# Fitting a helical minibinder to a lipocalin-like domain

The site on this lipocalin-like domain-containing protein posed a problem of mixed chemistry. Aliphatic and aromatic side chains lay among charged groups and exposed backbone, so a binder had to cover greasy surface without stranding polar atoms. All structures here were modeled, and every effect on binding is a prediction drawn from them, not a measurement.

Target sequence: MKREVFAVLWGLILFGCNPTEEKSLQPLVITESNLVGHWQCNYKLSGIKSRVQVKYHENGSFDGRVFLNYPVTTGKGAVRFELVTGGSWTLTGTRLTETFTLLELDSTNASGHELSEPVAEELRQTKWLVTTVSALYAQEMHLLESDGRQTLCRRIEP

Starting binder, 94 residues: MSEIEKELRKFLKELKEKLKKFKKGIKQVKKSKGIMSEETFKFMFGFSIFVNISMLKFDELKAKVGEKEKEIAKEVLDVIKEAEKLFEELEKLF

The binder's second helix made most of the starting interface, running from target Tyr70 and Leu115 past Leu45 to Trp128. Its third helix lay beside target Gly47, Asp147 and Arg149. Each mutant was compared with the parent sequence, meaning the best design up to that point.

## V51I/K62M/L77Y/E91D

The V51I/K62M/L77Y/E91D mutant was predicted to bind more weakly and was dropped. In the parent sequence, binder Val51 rested against target Leu45 and Ser46, Lys62 hydrogen-bonded to the target's Ser146 backbone, and Leu77 met target Asp147. Binder Glu91 only grazed target Gly47. Methionine cannot make the lysine's bond, but with no reliable model of the mutant complex, the cause stayed unknown.

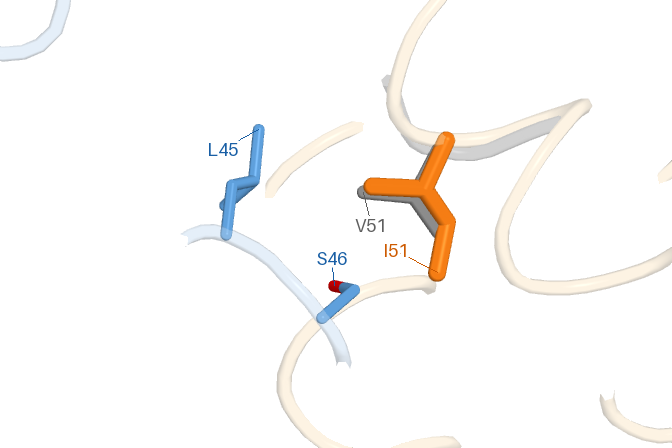
V51I beside target Leu45 and Ser46, with the mutant overlaid on the earlier pose, the old side chain gray, the new one orange and target residues blue. In every panel, a dashed line is a polar contact in that particular model; the text follows the consensus of the predictions, so the two can differ.

## E60M

With E60M, predicted affinity rose sharply. Binder Glu60 had leaned on target Trp128 and made a backbone hydrogen bond to it. Methionine kept both interactions and also reached target Thr126 and Lys127. Elsewhere, binder Ser48, Ile49 and Leu56 picked up target Tyr70, Val119 and Thr126, respectively. A neutral, flexible chain probably settled here more easily than a carboxylate, which is costly to strip of water. This mutant became the parent sequence.

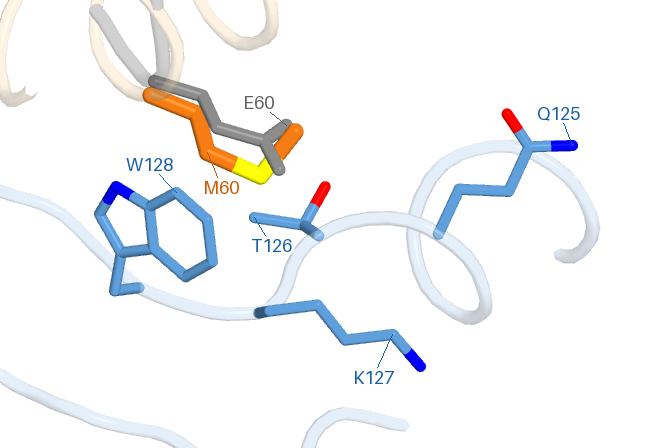
E60M with target Gln125, Thr126, Lys127 and Trp128.

## K64R

Computed binding was essentially unchanged by K64R. Either residue lay against target Trp128, as long cationic side chains often do with aromatic rings. The guanidinium found no new partner, and the binder kept Lys64.

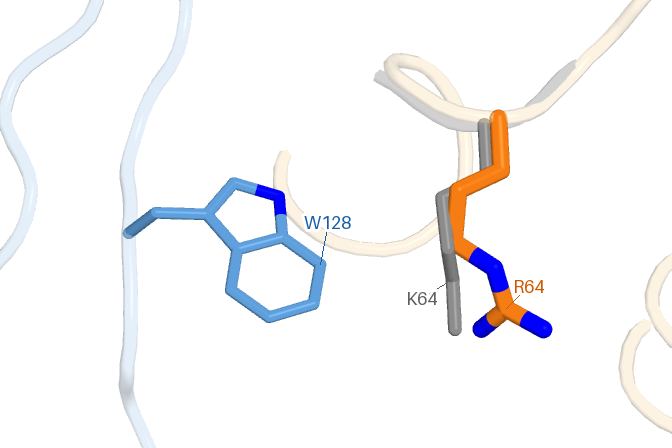
K64R beside target Trp128.

## F41T/S48F/I53V/K64Y

The calculation strongly disfavored F41T/S48F/I53V/K64Y, which was discarded. Binder Phe41 had covered target Tyr70, Thr74 and Val79, while binder Ser48 hydrogen-bonded to the target's Ser46 backbone. Binder Ile53 and Lys64 had touched target Glu122 and Trp128, respectively. Shrinking the phenylalanine or replacing the serine with a ring could each have hurt, but the mutant could not be placed with confidence.

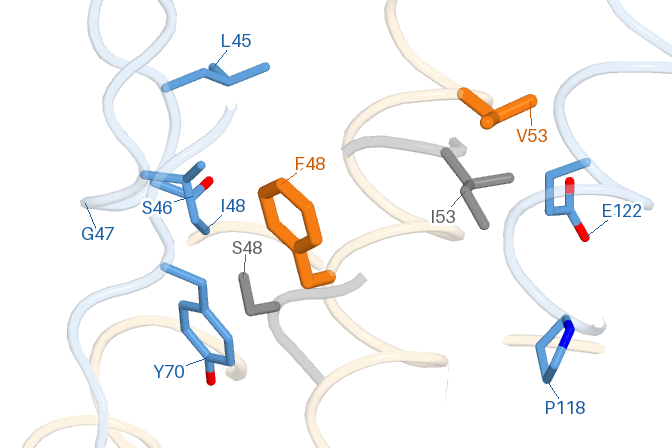
S48F and I53V with target Leu45 through Ile48, Tyr70, Pro118 and Glu122.

## D59N

The D59N mutant was predicted to bind more tightly. Binder Asp59 had hydrogen-bonded to target Ser146 but sat near the like charge of target Glu145. Asparagine contacted target Leu129, Val130 and Ser146 and hydrogen-bonded to the Val130 backbone. The amide likely helped by removing repulsion and supplying a donor at almost the same size. Although binder Ile49 and Leu56 lost their recently gained contacts, D59N joined E60M in the parent sequence.

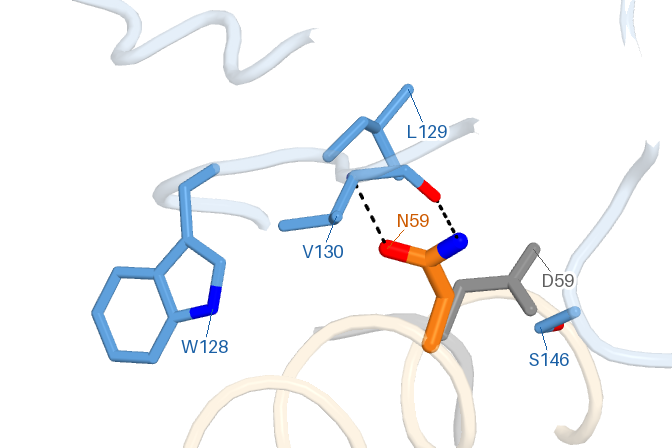
D59N among target Trp128, Leu129, Val130 and Ser146.

## S48Y

Predicted affinity fell steeply with S48Y, so the serine stayed. Binder Ser48 had bonded to the target's Ser46 backbone and touched target Tyr70, whereas the tyrosine met only target Ile48. The disruption spread along the helix: binder Val51 left target Leu45 and Ser46, and binder Asn52 lost its bond to the Leu45 backbone. A new contact between binder Glu88 and target Ser46 did not compensate. The ring seemed too large for a spot where the helix approached the target closely.

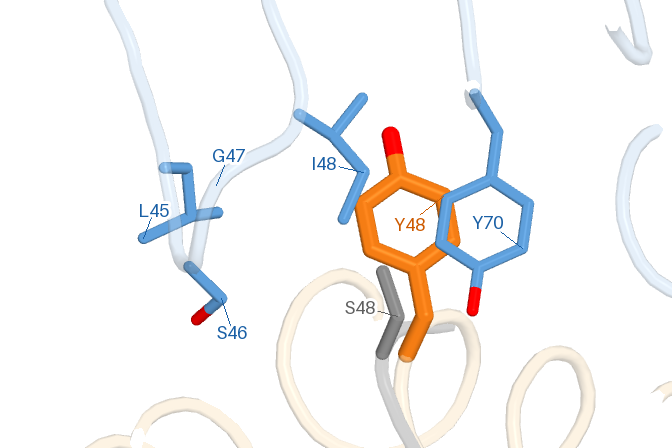
S48Y with target Leu45, Ser46, Gly47, Ile48 and Tyr70.

## E38D/F41V/M44L/M60Y

By the score, E38D/F41V/M44L/M60Y was far inferior and was not kept. Binder Asp38 preserved the salt bridge to target Lys76, and Leu44 made fuller contact with target Tyr70 than methionine had. However, binder Val41 merely brushed target Thr74, where phenylalanine had also reached Tyr70, Val72 and Leu115. Binder Tyr60 touched Trp128 but gave up Thr126, Lys127 and the backbone bond. Lost packing at both ends of the interface was a plausible cause, though no change was isolated.

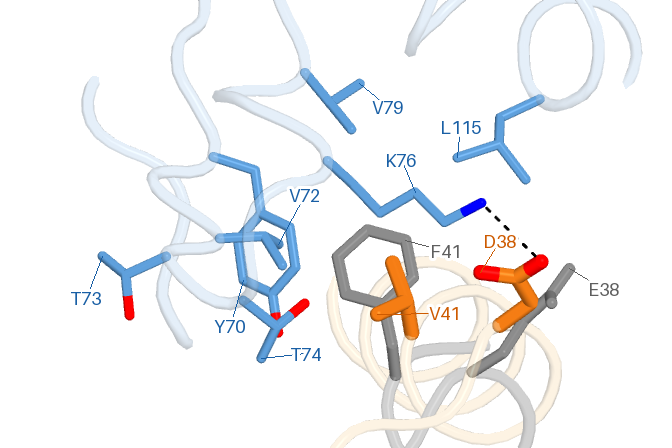
F41V and E38D with target Tyr70, Val72, Thr74, Lys76, Val79 and Leu115.

## M60Q

M60Q left predicted affinity about level, and Met60 was retained. Like methionine, the binder's glutamine lay against target Thr126 and Trp128, and it added hydrogen bonds to the backbone of Lys127 and Trp128. Since a polar amide served as well as a thioether, the earlier gain over glutamate probably owed more to losing the charge than to hydrophobicity itself.

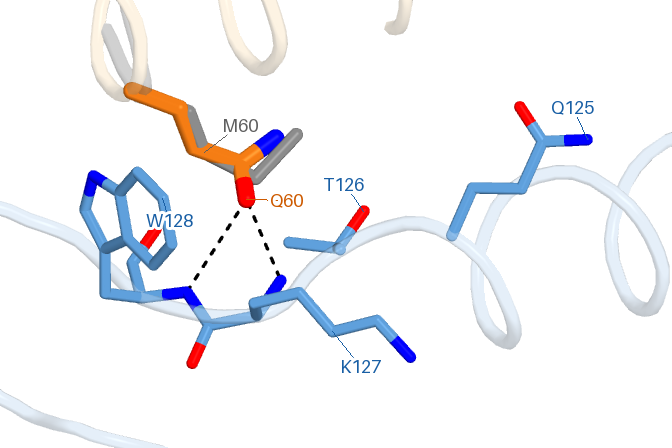
M60Q with target Gln125 through Trp128.

## I49L/A63S/V65A/F87Y

Computed binding went up with I49L/A63S/V65A/F87Y. Binder Leu49 reached target Pro118 and Val119, where isoleucine had touched target Ile48. Binder Ser63 kept alanine's contacts with target Arg95 and Val130 and added a hydrogen bond to Trp128. Binder Tyr87 still lay over target Ser46 and Gly47, and its hydroxyl allowed a bond to target Tyr70. Binder position 65 had no persistent contact before or after.

Binder Met44 also gained a backbone bond to target Tyr70, while Met60 lost its own to Trp128 and Phe45 left Val79. Adding hydroxyls without disturbing the local fit may have helped, but the credit could not be divided. All four changes entered the parent sequence.

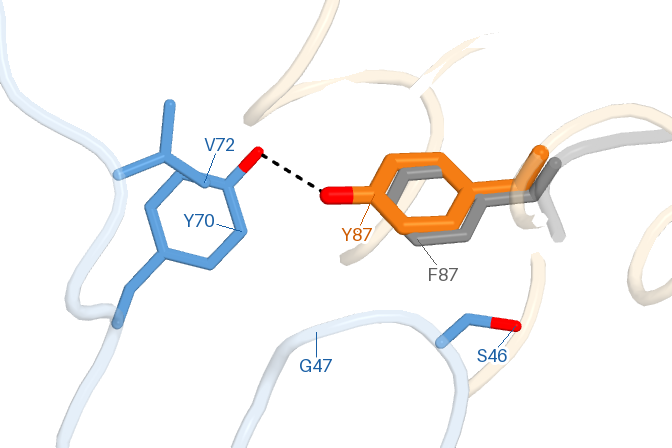
F87Y with target Ser46, Gly47, Tyr70 and Val72.

## L49R

L49R was disfavored by the calculation, and the leucine remained. The binder's arginine kept target Pro118 and formed a salt bridge with Glu122, but let go of Val119. Binder Phe41, Met44 and Ser48 all lost their interactions with target Tyr70. An exposed ion pair apparently could not repay that loss of close packing.

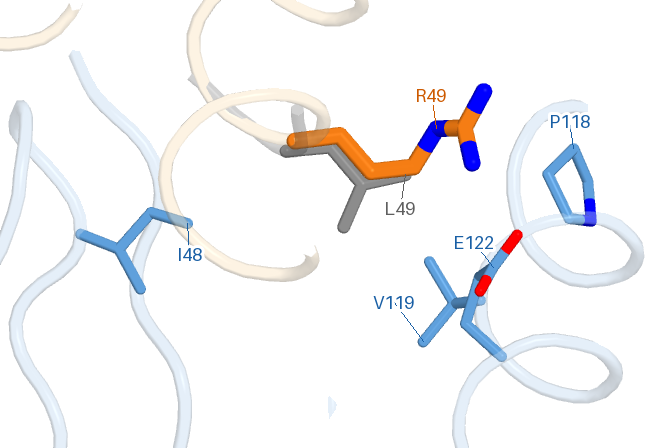
L49R with target Ile48, Pro118, Val119 and Glu122.

## F41R/K42E/S48R/L77K

The F41R/K42E/S48R/L77K mutant was predicted to bind much more weakly and was set aside. Binder Arg41 touched only target Val72 and Lys76, abandoning most of the phenylalanine's hydrophobic patch. Binder Glu42 lost lysine's salt bridge to target Glu114, and Lys77 scarcely reached target Asp147. Binder Arg48 still met target Ile48 and Tyr70 but lacked serine's backbone bond. Charges at the closely packed positions 41 and 48 were the likeliest culprits.

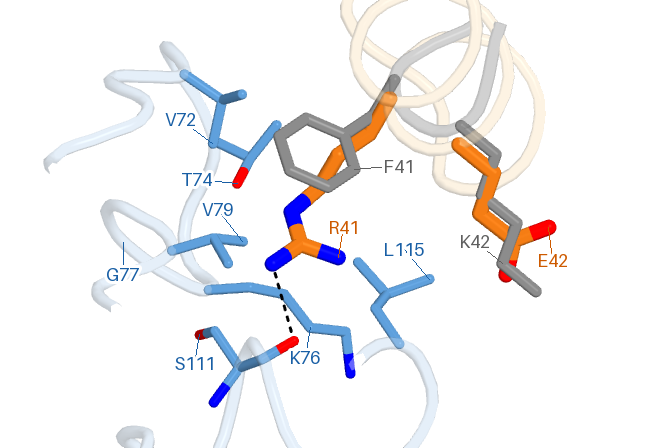
F41R and K42E with target Val72, Thr74, Lys76, Val79, Ser111 and Leu115.

## K42E

On its own, K42E made no appreciable difference to computed binding. The salt bridge from binder Lys42 to target Glu114 vanished, and glutamate found no lasting partner. That pair therefore seemed dispensable, and its loss alone could not explain the preceding drop. The parent sequence kept Lys42.

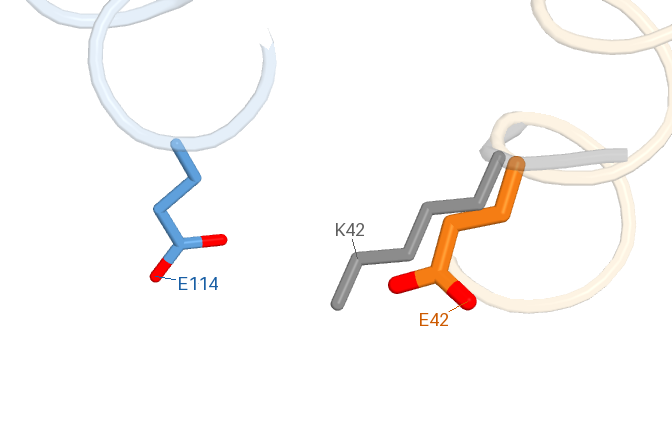
K42E near target Glu114.

## F41L

The calculation neither favored nor disfavored F41L, so Phe41 stayed. The binder's leucine held target Tyr70, Val72 and Thr74 while releasing Thr73, Val79 and Leu115. An aromatic ring was evidently optional, provided a sizable hydrophobe covered the heart of the patch.

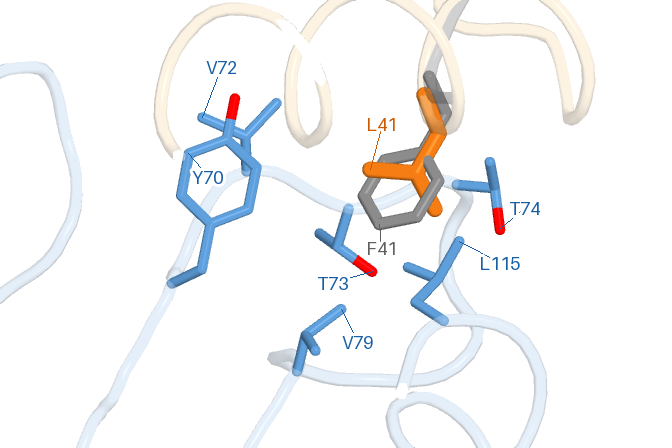
F41L with target Tyr70, Val72, Thr73, Thr74, Val79 and Leu115.

## S48I/N52L/L56W/K64R

Computed binding went down for S48I/N52L/L56W/K64R, and the parent sequence stood. Binder Ile48 and Leu52 kept some packing but forfeited the hydrogen bonds to the backbone of target Ser46 and Leu45. Binder Trp56 spread beyond target Leu129 to Leu123 and Thr126, and Arg64 stayed on Trp128. Since K64R had been neutral alone, suspicion fell on the other changes, especially the two that covered backbone groups without bonding to them.

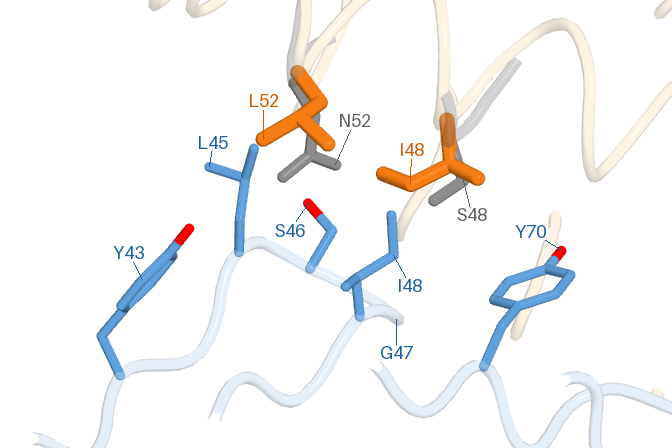
S48I and N52L with target Tyr43, Leu45 through Ile48, and Tyr70.

## N52Q

N52Q was predicted to bind about as tightly as the parent sequence and was not adopted. The binder's glutamine reproduced asparagine's bond to the target's Leu45 backbone and its contacts with Leu45 and Ile48. The amide appeared to matter more than its exact reach.

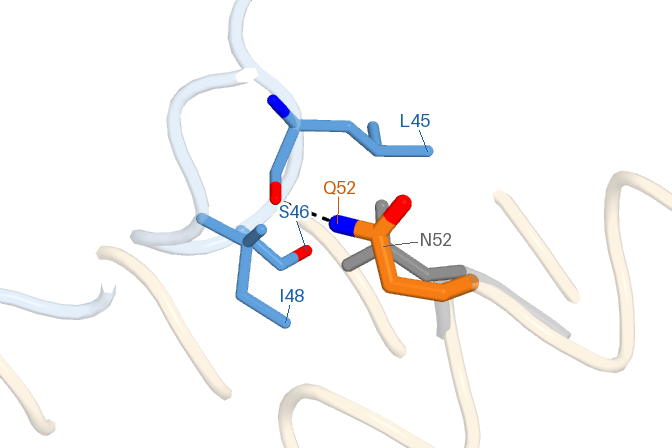
N52Q with target Leu45, Ser46 and Ile48.

## S48K/M55E/F58T/S63L

Predicted affinity fell a long way with S48K/M55E/F58T/S63L, which was rejected. The changes removed the binder's Ser48 and Ser63 hydroxyls and shrank Phe58, which had rested on target Ser146. They also put an acid where binder Met55 had met target Leu45 and the acidic Asp147. No dependable complex emerged to distinguish these possible causes.

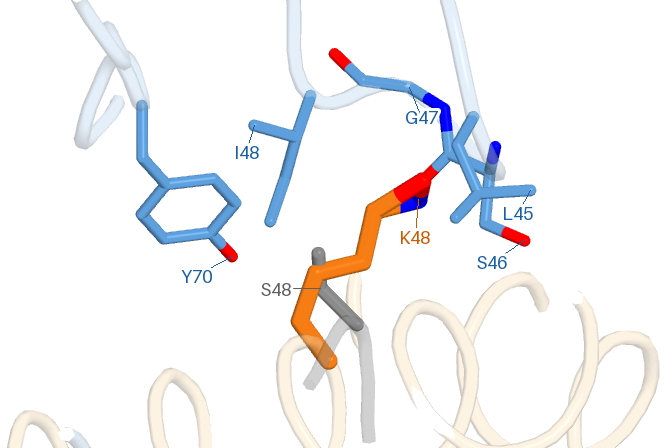
S48K with target Leu45 through Ile48 and Tyr70.

## The final design

The best design carried I49L/D59N/E60M/A63S/V65A/F87Y. It had a confidently modeled interface and was predicted to bind far more tightly than the start.

Final binder: MSEIEKELRKFLKELKEKLKKFKKGIKQVKKSKGIMSEETFKFMFGFSLFVNISMLKFNMLKSKAGEKEKEIAKEVLDVIKEAEKLYEELEKLF

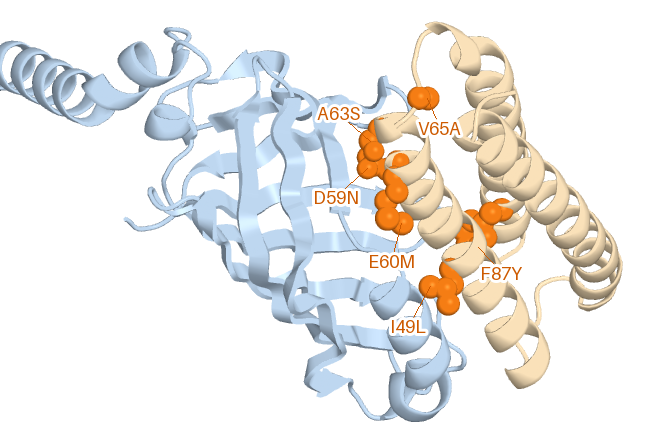
The final complex, with the target pale blue, the binder pale orange and side chains that differ from the start as orange spheres.

## What this target wants

The predictions favored uncharged residues along the target's Thr126 to Val130 stretch: asparagine at binder position 59, and methionine or glutamine at 60. Acids were inferior at both. Near target Leu45 and Ser46, they favored a small hydrogen-bonding serine at binder 48 and retained an amide at 52. Every mutant with a larger residue at 48 fared worse, although only tyrosine was tested alone.

The modeled hydrophobic anchors were phenylalanine or leucine at binder 41, against target Tyr70 and Val72, and leucine at 49, against target Pro118 and Val119. Binder Phe45 and Met55 added packing but were never varied alone. Binder Ser63 and Tyr87 supplied hydrogen bonds, with support only as part of a group.

Overall, the calculations argued against bulk at binder 48, arginine at 49 and, less directly, small or charged residues at 41. They favored close packing and backbone hydrogen bonds over the salt bridges to target Glu114 and Glu122.